# Designing a nanobody against MraZ

The target is the bacterial transcriptional regulator MraZ.

Target sequence: MLMSGSENNAPVYYNSLYRHGVDDKRRLQIPAKWRSASEEAFTVILWPNGARRDAYLLVLPPEPMQALIAKLKSMPYSDPTADSLRRLLGKKSDQVSVDKSGRICLPEMITKAAGIEKEAVLVGSWDRFEIWNPERYEQASVVDDALAAEAFKLI

Starting nanobody, numbered sequentially: QVQLQESGGGLVQAGGSLRLSCAASGRTDGINIIGWFRQAPGTEREFVAAIDAGDGSTYYADSVKGRFTISIDKAKNTVYLQMNSLKPEDTAVYYCAARVVSGLGYASYYWGQGTQVTVSS

Co-folded model of the target and the binder:
């Protein structure tokens, strides 16, 4: 057994904030620290944020995606709200893989809905990351920044 | 989705008072923080006050502490900002904002359309 194989399967922690350009084929550079040699596909989900034109892209590696799937399965099928949620998340998501150059190709329809054009903000959130329109991210971060002192009291 | 509707803005003389309301509707049970921000022309949007929808803890910017009071009526899903001892520098558009967190920890941020507060000398 090779020790490098075990090291290559170590958990990836998604931290830091990056600003990268998005090219005309919707390719976006993924930071090297966020890539694993055993990297499987990411699930990209259009996540609601304010009015429908203020959404962002939630990007889940396999493990958090399994948690979301388990949550969806746990809700009663007969609950019409839960049933609508399963369909909405299914149609507002796609899988992407990192190419040889370290980029992902963002899915067209949900990327447009997230307002991502020439530039994106990538925000790590430990077990997942998010891709934002820069202006939308700035508005969202105002809320988090204002509460930072109180938020740190939780840990 | 959550919709936020502000009301209660207007023109008031320095030293006066106003009470702003923010009515939240839609899927409100995930709101964990709701509060007020303001923006004067040519400035960045700044924090004013917020309340934790779960435990009622309140947070204030230093510039308004002692003059403004935030409160929540959970039955009406409405947050209030009582603004006393108003100063011309309090003149701004006041926005209600809410953070909604899903059961798996994914956040969404909602903003109202804003209400104008003008404090004249």
């Amino acid at each position: 057994m090779l020790m490098s194989g075990s090291e290559n399967n170590a958990p990836v922690y998604y931290n830091s904030l990056y600003r990268h350009g998005v090219d005309d084929k919707r390719r976006l550079q993924i930071p090297a620290k966020w890539r694993s040699a055993s990297e499987e596909a990411f699930t990209v989900i259009l996540w609601p944020n304010g009015a429908r034109r203020d959404a962002y892209l939630l990007v889940l590696p396999p493990e958090p995606m399994q948690a979301l799937i388990a949550k969806l399965k746990s809700m009663p099928y007969s609950d019409p709200t839960a049933d609508s949620l399963r369909r909405l998340l299914g149609k507002k998501s796609d899988q992407v893989s990192v190419d040889k150059s370290g980029r992902i190709c963002l899915p067209e329809m949900i990327t447009k809905a997230a307002g991502i054009e020439k530039e994106a903000v990538l925000v790590g959130s430990w077990d997942r990351f998010e891709i934002w329109n820069p202006e939308r991210y700035e508005q969202a971060s105002v809320v988090d920044d204002a509460l930072a002192a109180e938020a740190f009291k939780l840990i | 989705q959550v919709q936020l509707q502000e009301s209660g803005g207007g023109l008031v003389q320095a030293g006066g008072s106003l009470r702003l309301s923010c009515a939240a509707s839609g899927r409100t049970d995930g709101i964990n923080i709701i509060g007020w921000f303001r923006q004067a022309p040519g400035t960045e949007r700044e924090f004013v006050a917020a309340i934790d929808a779960g435990d009622g803890s309140t947070y204030y910017a230093d510039s308004v502490k002692g003059r403004f009071t935030i409160s929540i009526d959970k039955a009406k899903n409405t947050v209030y900002l009582q603004m006393n001892s108003l100063k011309p520098e309090d003149t701004a558009v006041y926005y209600c904002a809410a953070r909604v967190v899903s059961g798996l920890g994914y956040a969404s941020y909602y903003w109202g359309q804003g209400t104008q507060v003008t404090v004249s000398s």

Every structure and binding outcome here is a computed prediction, not a measurement.

## Step 1

Problem: Binder Gly103, in CDR3, makes no steady target contact. Would binding be better or worse after Gly103 to Glu?

Solution: Worse, the prediction says, so the starting design remains the reference. No reliable pose emerges, and the contacts do not explain why.

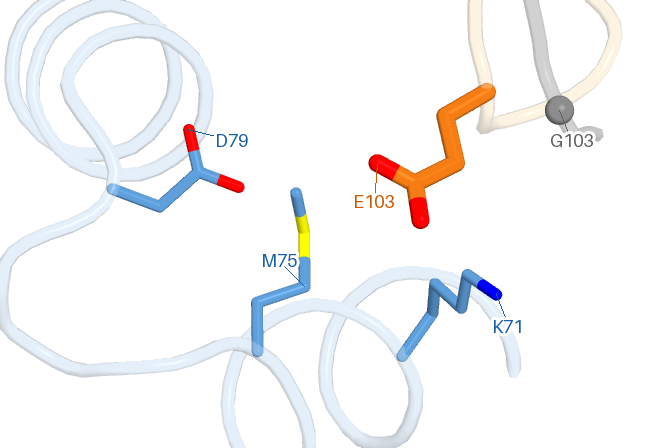
Gly103 to Glu with target Lys71, Met75 and Asp79 (old side chain gray, new orange, target blue). Each close-up shows one of several predicted models, with close polar atoms joined by dashes; a bond that most other predictions lack is treated as absent in the text.

## Step 2

Problem: In CDR1, Ile33 rests against target Leu147. Ile33 to Phe: keep or toss?

Solution: Keep; predicted binding improves, making this the reference. Phe also touches Leu147, and its ring may cover this hydrophobic patch more snugly.

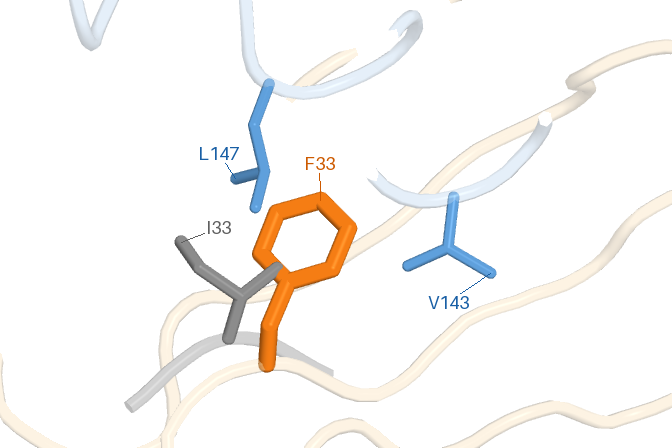
Ile33 to Phe with target Val143 and Leu147.

## Step 3

Problem: CDR3's Arg99 forms a salt bridge with target Asp144 and touches Val143 and Leu147. Does Arg99 to Tyr help the binder stick?

Solution: No, predicted binding is far worse, with no dependable pose. Uncharged Tyr cannot form the salt bridge, which probably matters.

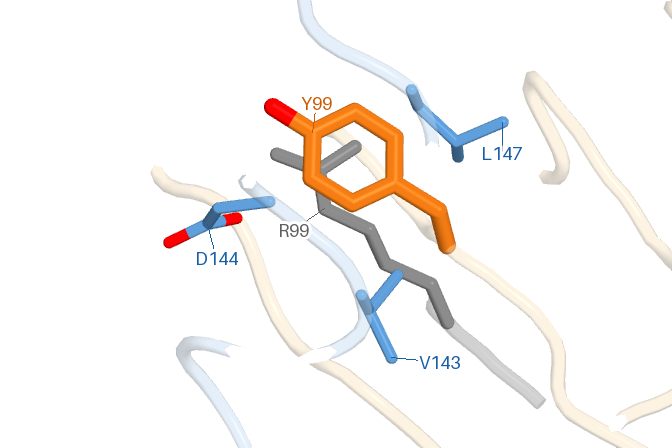
Arg99 to Tyr with target Val143, Asp144 and Leu147.

## Step 4

Problem: Tyr106, in CDR3, nestles against target Trp47, Leu58, Leu60 and Arg128. Better or worse after Tyr106 to Arg?

Solution: Far worse by prediction, and the pose is uncertain. A mostly hydrophobic pocket bordered by arginine is likely a poor home for positive charge.

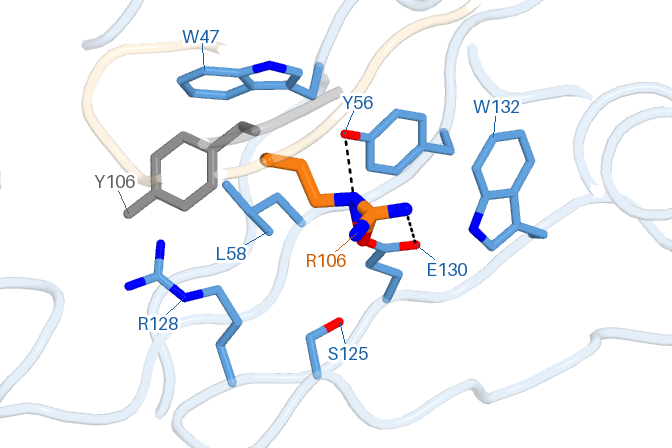
Tyr106 to Arg with target Trp47, Leu58 and Arg128.

## Step 5

Problem: Arg99 meets target Val143 and Leu147 as well as Asp144. Arg99 to Leu: keep or toss?

Solution: Toss; predicted binding falls sharply, with no trustworthy pose. As with Tyr, hydrophobic bulk apparently cannot replace the charge pairing.

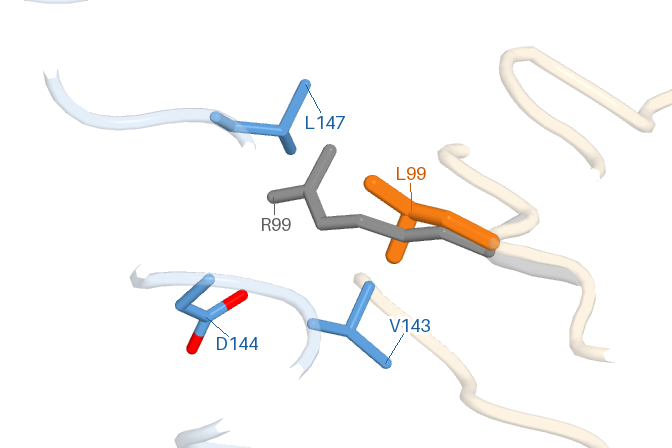
Arg99 to Leu, overlaid on the reference pose, with target Val143, Asp144 and Leu147.

## Step 6

Problem: CDR2's Tyr59 touches target Glu150. In CDR3, Gly105's backbone hydrogen-bonds to target Arg128, Tyr106 fills its pocket, and Tyr109 lies against target Trp132, Ala140 and Val143 while hydrogen-bonding to Asp144. Do Tyr59 to Ser, Gly105 to Asn, Tyr106 to Glu and Tyr109 to Phe together help?

Solution: No, predicted binding is much worse, and no pose is convincing. Burying Glu and losing Tyr109's hydroxyl are plausible costs, but neither is isolated.

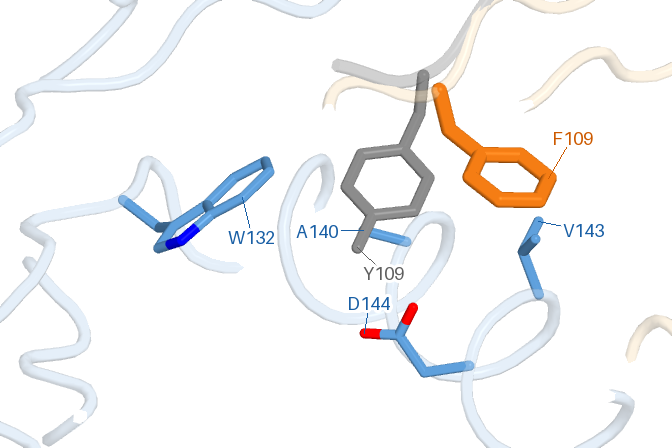
Tyr109 to Phe, overlaid on the reference pose, with target Trp132, Ala140, Val143 and Asp144.

## Step 7

Problem: Arg99 pairs with target Asp144 beside Val143 and Leu147. Better or worse after Arg99 to Lys?

Solution: Better, as predicted, and this becomes the reference. Lys keeps the salt bridge but gives up the hydrophobic contacts. Binder Ser108 trades packing against target Pro48 for a hydrogen bond to its backbone, and binder Tyr109 engages target Asn49. Charge seems essential here, and the shorter side chain may let the loop settle.

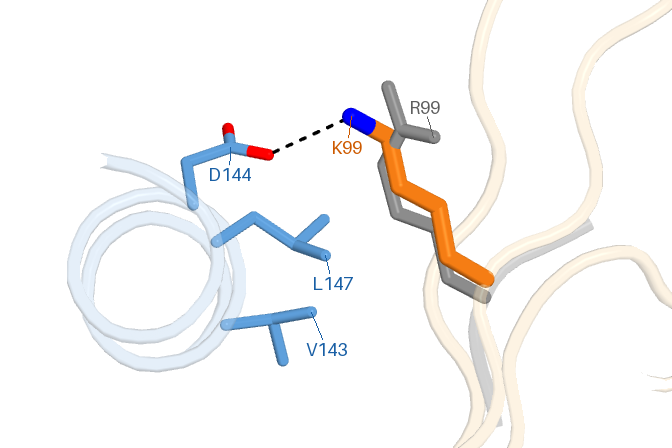
Arg99 to Lys with target Val143, Asp144 and Leu147.

## Step 8

Problem: Within CDR3, Lys99 pairs with target Asp144, Leu104 touches target Leu68 and Lys71, Gly105 bonds to target Arg128, and Ser108 hydrogen-bonds to target Trp47 and Pro48. Keep or toss Lys99 to Ser, Leu104 to Glu, Gly105 to Ser and Ser108 to Asp together?

Solution: Toss; predicted binding is far worse and the pose unresolved. Losing the charge at 99 could suffice, though the other substitutions may contribute.

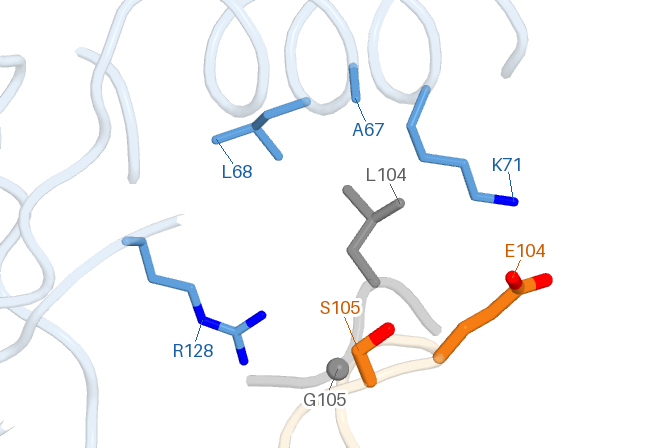
Leu104 to Glu and Gly105 to Ser, overlaid on the reference pose, with target Leu68, Lys71 and Arg128.

## Step 9

Problem: Phe33 covers target Val143 and Leu147, Lys99 holds its salt bridge, Tyr106 occupies its pocket, and CDR3's Ala107 bonds through its backbone to target Tyr56. Does combining Phe33 to Met, Lys99 to Ile, Tyr106 to Phe and Ala107 to Val help?

Solution: No, predicted binding drops steeply, without a credible pose. Position 99 again loses its charge, so the gentler substitutions cannot be judged separately.

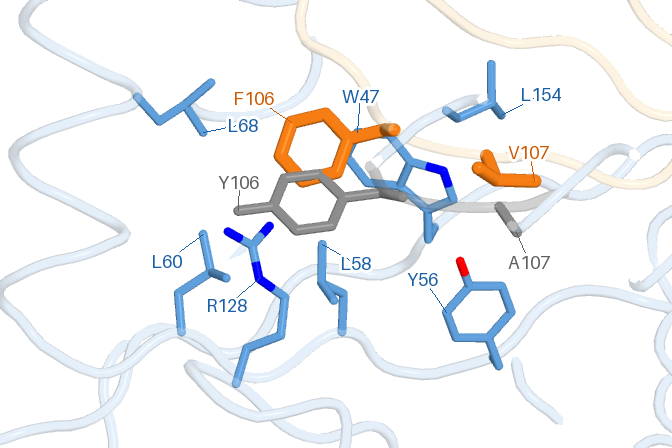
Tyr106 to Phe and Ala107 to Val with target Trp47, Tyr56, Leu58 and Leu60.

## Step 10

Problem: Lys99, Tyr106 and Ala107 hold those same contacts, while Tyr109 reaches from target Asn49 and Gly50 to Trp132 and Asp144. Better or worse after Lys99 to Phe, Tyr106 to Val, Ala107 to Lys and Tyr109 to Met?

Solution: Far worse in the prediction, with no reliable pose. Removing the salt bridge and both tyrosine rings probably strips away too much support.

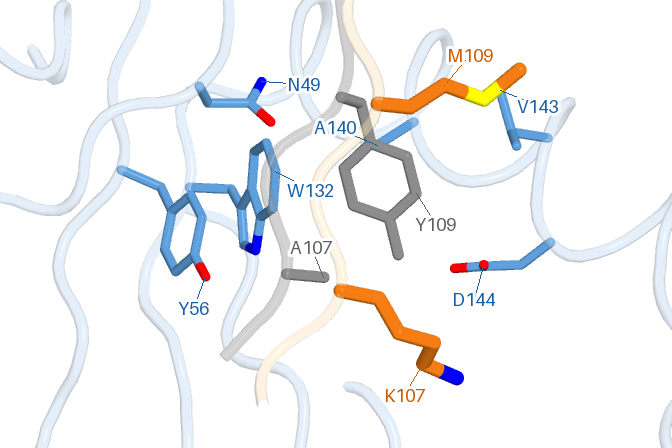
Tyr109 to Met and Ala107 to Lys, overlaid on the reference pose, with target Tyr56, Trp132 and Asp144.

## Step 11

Problem: Phe33 sits against target Val143 and Leu147. Phe33 to Trp: keep or toss?

Solution: Toss; predicted binding worsens. Trp additionally reaches target Ala146, but binder Ser108 and Tyr109 lose their hydrogen bonds to target Pro48 and Asn49. The larger ring may nudge the binder out of position.

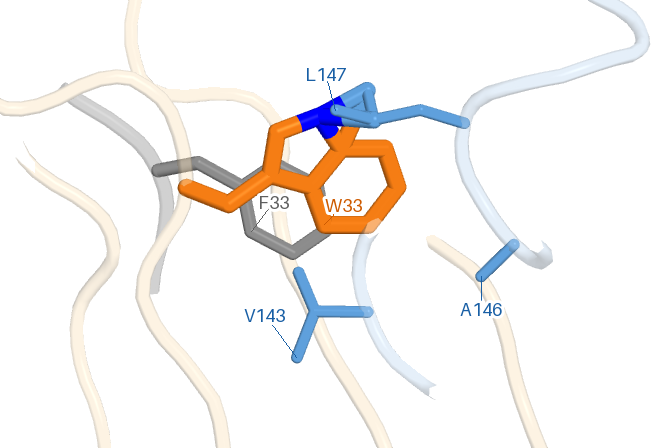
Phe33 to Trp with target Val143, Ala146 and Leu147.

## Step 12

Problem: Tyr59 touches target Glu150, CDR3's Ser102 grazes target Trp47, Gly103 has no steady partner, and Ala107's backbone bonds to target Tyr56. Do Tyr59 to Arg, Ser102 to Thr, Gly103 to Glu and Ala107 to Arg together help?

Solution: Yes, predicted binding improves, and all four enter the reference. Arg107 retains the backbone bond, adding a salt bridge to target Glu130 and a hydrogen bond to target Ser125. Glu103 pairs with target Lys71, while Arg59 and Thr102 keep their predecessors' contacts. The bond to target Arg128 passes from binder Gly105 to Leu104. Complementary charges plausibly help, but no substitution earns sole credit, and Glu103 alone was unfavorable in step 1.

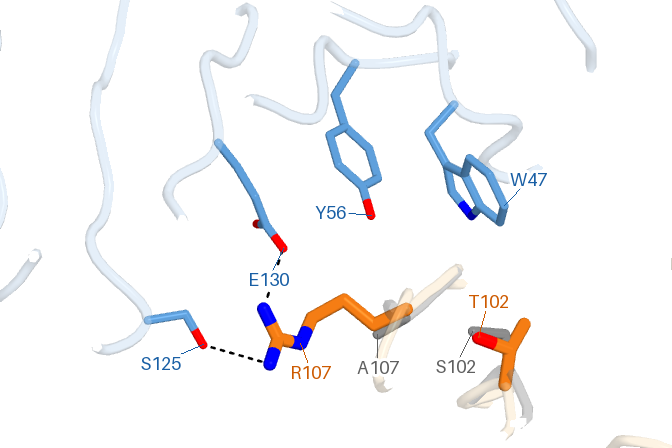
Ala107 to Arg and Ser102 to Thr with target Trp47, Tyr56, Ser125 and Glu130.

## Step 13

Problem: Phe33 covers target Val143 and Leu147, while Ser108, Tyr109 and Tyr110 line the target's Trp47 to Gly50 stretch, with Tyr109 also bonding to Asp144. Better or worse after Phe33 to Leu, Ser108 to Thr, Tyr109 to Arg and Tyr110 to Trp?

Solution: Far worse by prediction, and the pose is doubtful. Losing the extensively engaged Tyr109 is a likely cause, though untested alone.

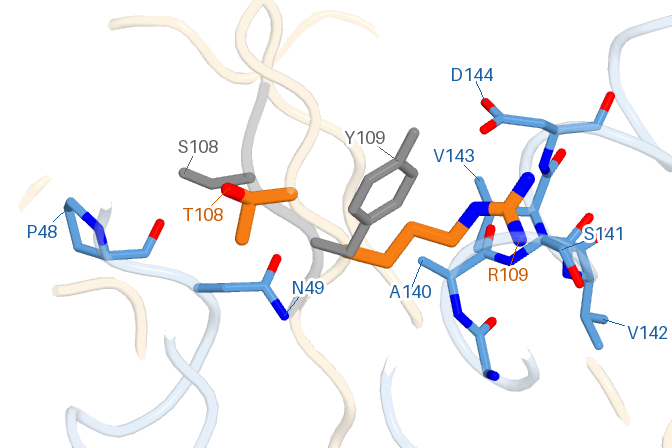
Tyr109 to Arg and Ser108 to Thr, overlaid on the reference pose, with target Pro48, Asn49 and Asp144.

## Step 14

Problem: Leu104 lies against target Ala67, Leu68 and Lys71, its backbone bonded to Arg128. Leu104 to Ile: keep or toss?

Solution: Toss; predicted binding is far worse. Only the backbone bond survives. Ile branches closer to the backbone, which may keep it from fitting against this helix.

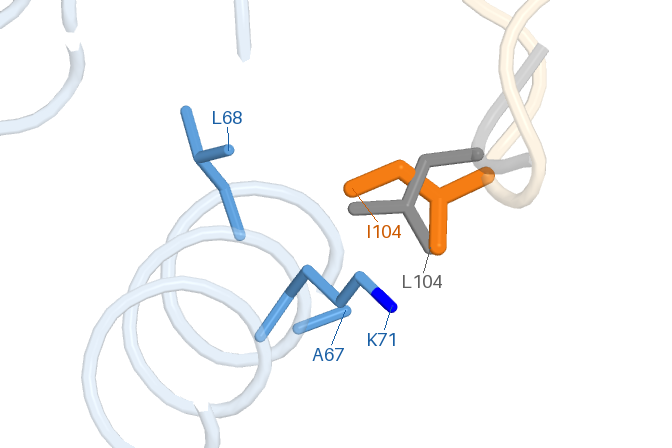
Leu104 to Ile with target Ala67, Leu68 and Lys71.

## Step 15

Problem: Glu103 forms a salt bridge with target Lys71. Does Glu103 to Pro help the binder stick?

Solution: No, predicted binding stays roughly where it was, and the reference keeps Glu. Pro makes no steady contact, suggesting that this salt bridge is dispensable.

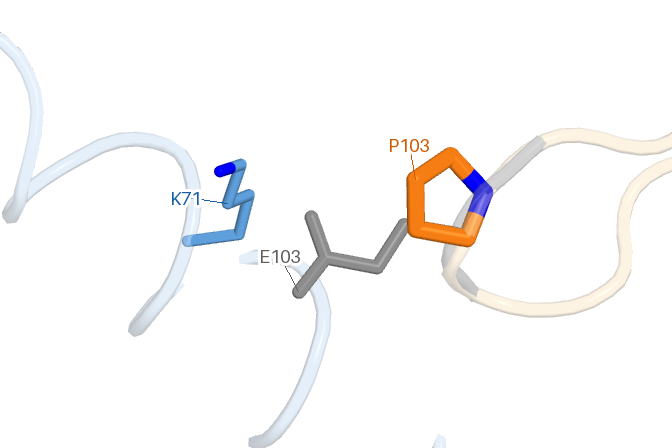
Glu103 to Pro with target Lys71.

## Step 16

Problem: Leu104's side chain meets target Ala67, Leu68 and Lys71. Better or worse after Leu104 to Gly?

Solution: Worse, according to the prediction. The backbone bond to target Arg128 remains, but the helix packing disappears, as does binder Glu103's salt bridge. Gly costs less than Ile, perhaps because an empty space is easier to tolerate than an ill-fitting branch.

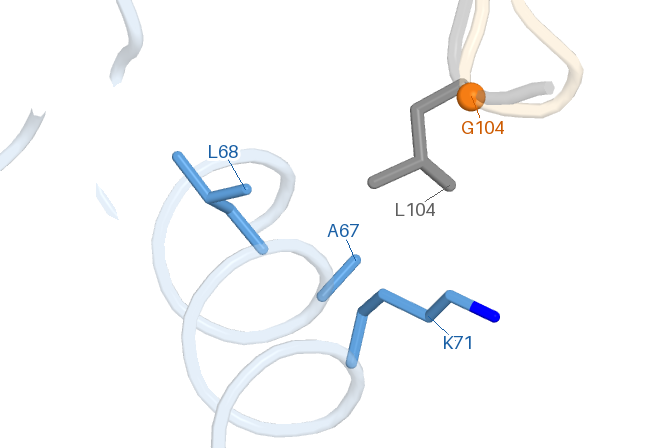
Leu104 to Gly with target Ala67, Leu68 and Lys71.

## What MraZ wants from a binder

The best design comes from step 12 and is predicted to bind far better than the start. It carries Ile33 to Phe, Tyr59 to Arg, Arg99 to Lys, Ser102 to Thr, Gly103 to Glu and Ala107 to Arg.

Its sequence: QVQLQESGGGLVQAGGSLRLSCAASGRTDGINFIGWFRQAPGTEREFVAAIDAGDGSTRYADSVKGRFTISIDKAKNTVYLQMNSLKPEDTAVYYCAAKVVTELGYRSYYWGQGTQVTVSS

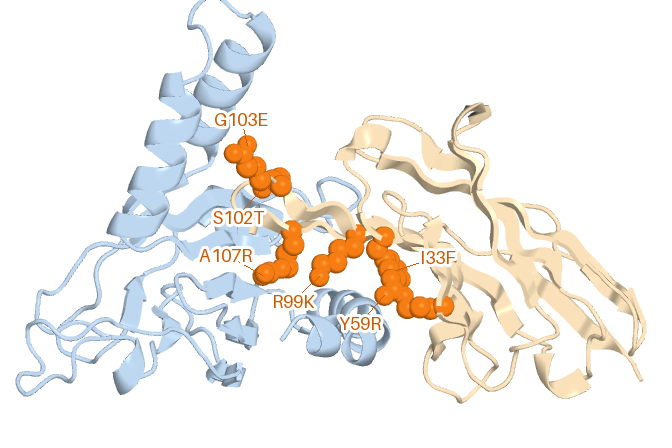
The final complex, target pale blue and binder pale orange, with changed side chains as orange spheres.

The predictions favor an interface carried by CDR3: a positive charge at 99, preferably Lys, facing target Asp144; Leu104 against the helix bearing target Leu68; and Tyr106 in the pocket by target Trp47 and Leu58. Ser108 and Tyr109 supply hydrogen bonds, and Arg107 complements target Glu130, although these positions were changed only in groups. Position 103 appears more forgiving.

Outside CDR3, the predictions favor Phe33 over Ile or Trp against target Val143 and Leu147, with framework Phe37, Phe47 and Trp111 covering the same helix. They argue against neutralizing position 99, putting charge into Tyr106's pocket, or replacing Leu104 with a side chain that is too small or differently branched.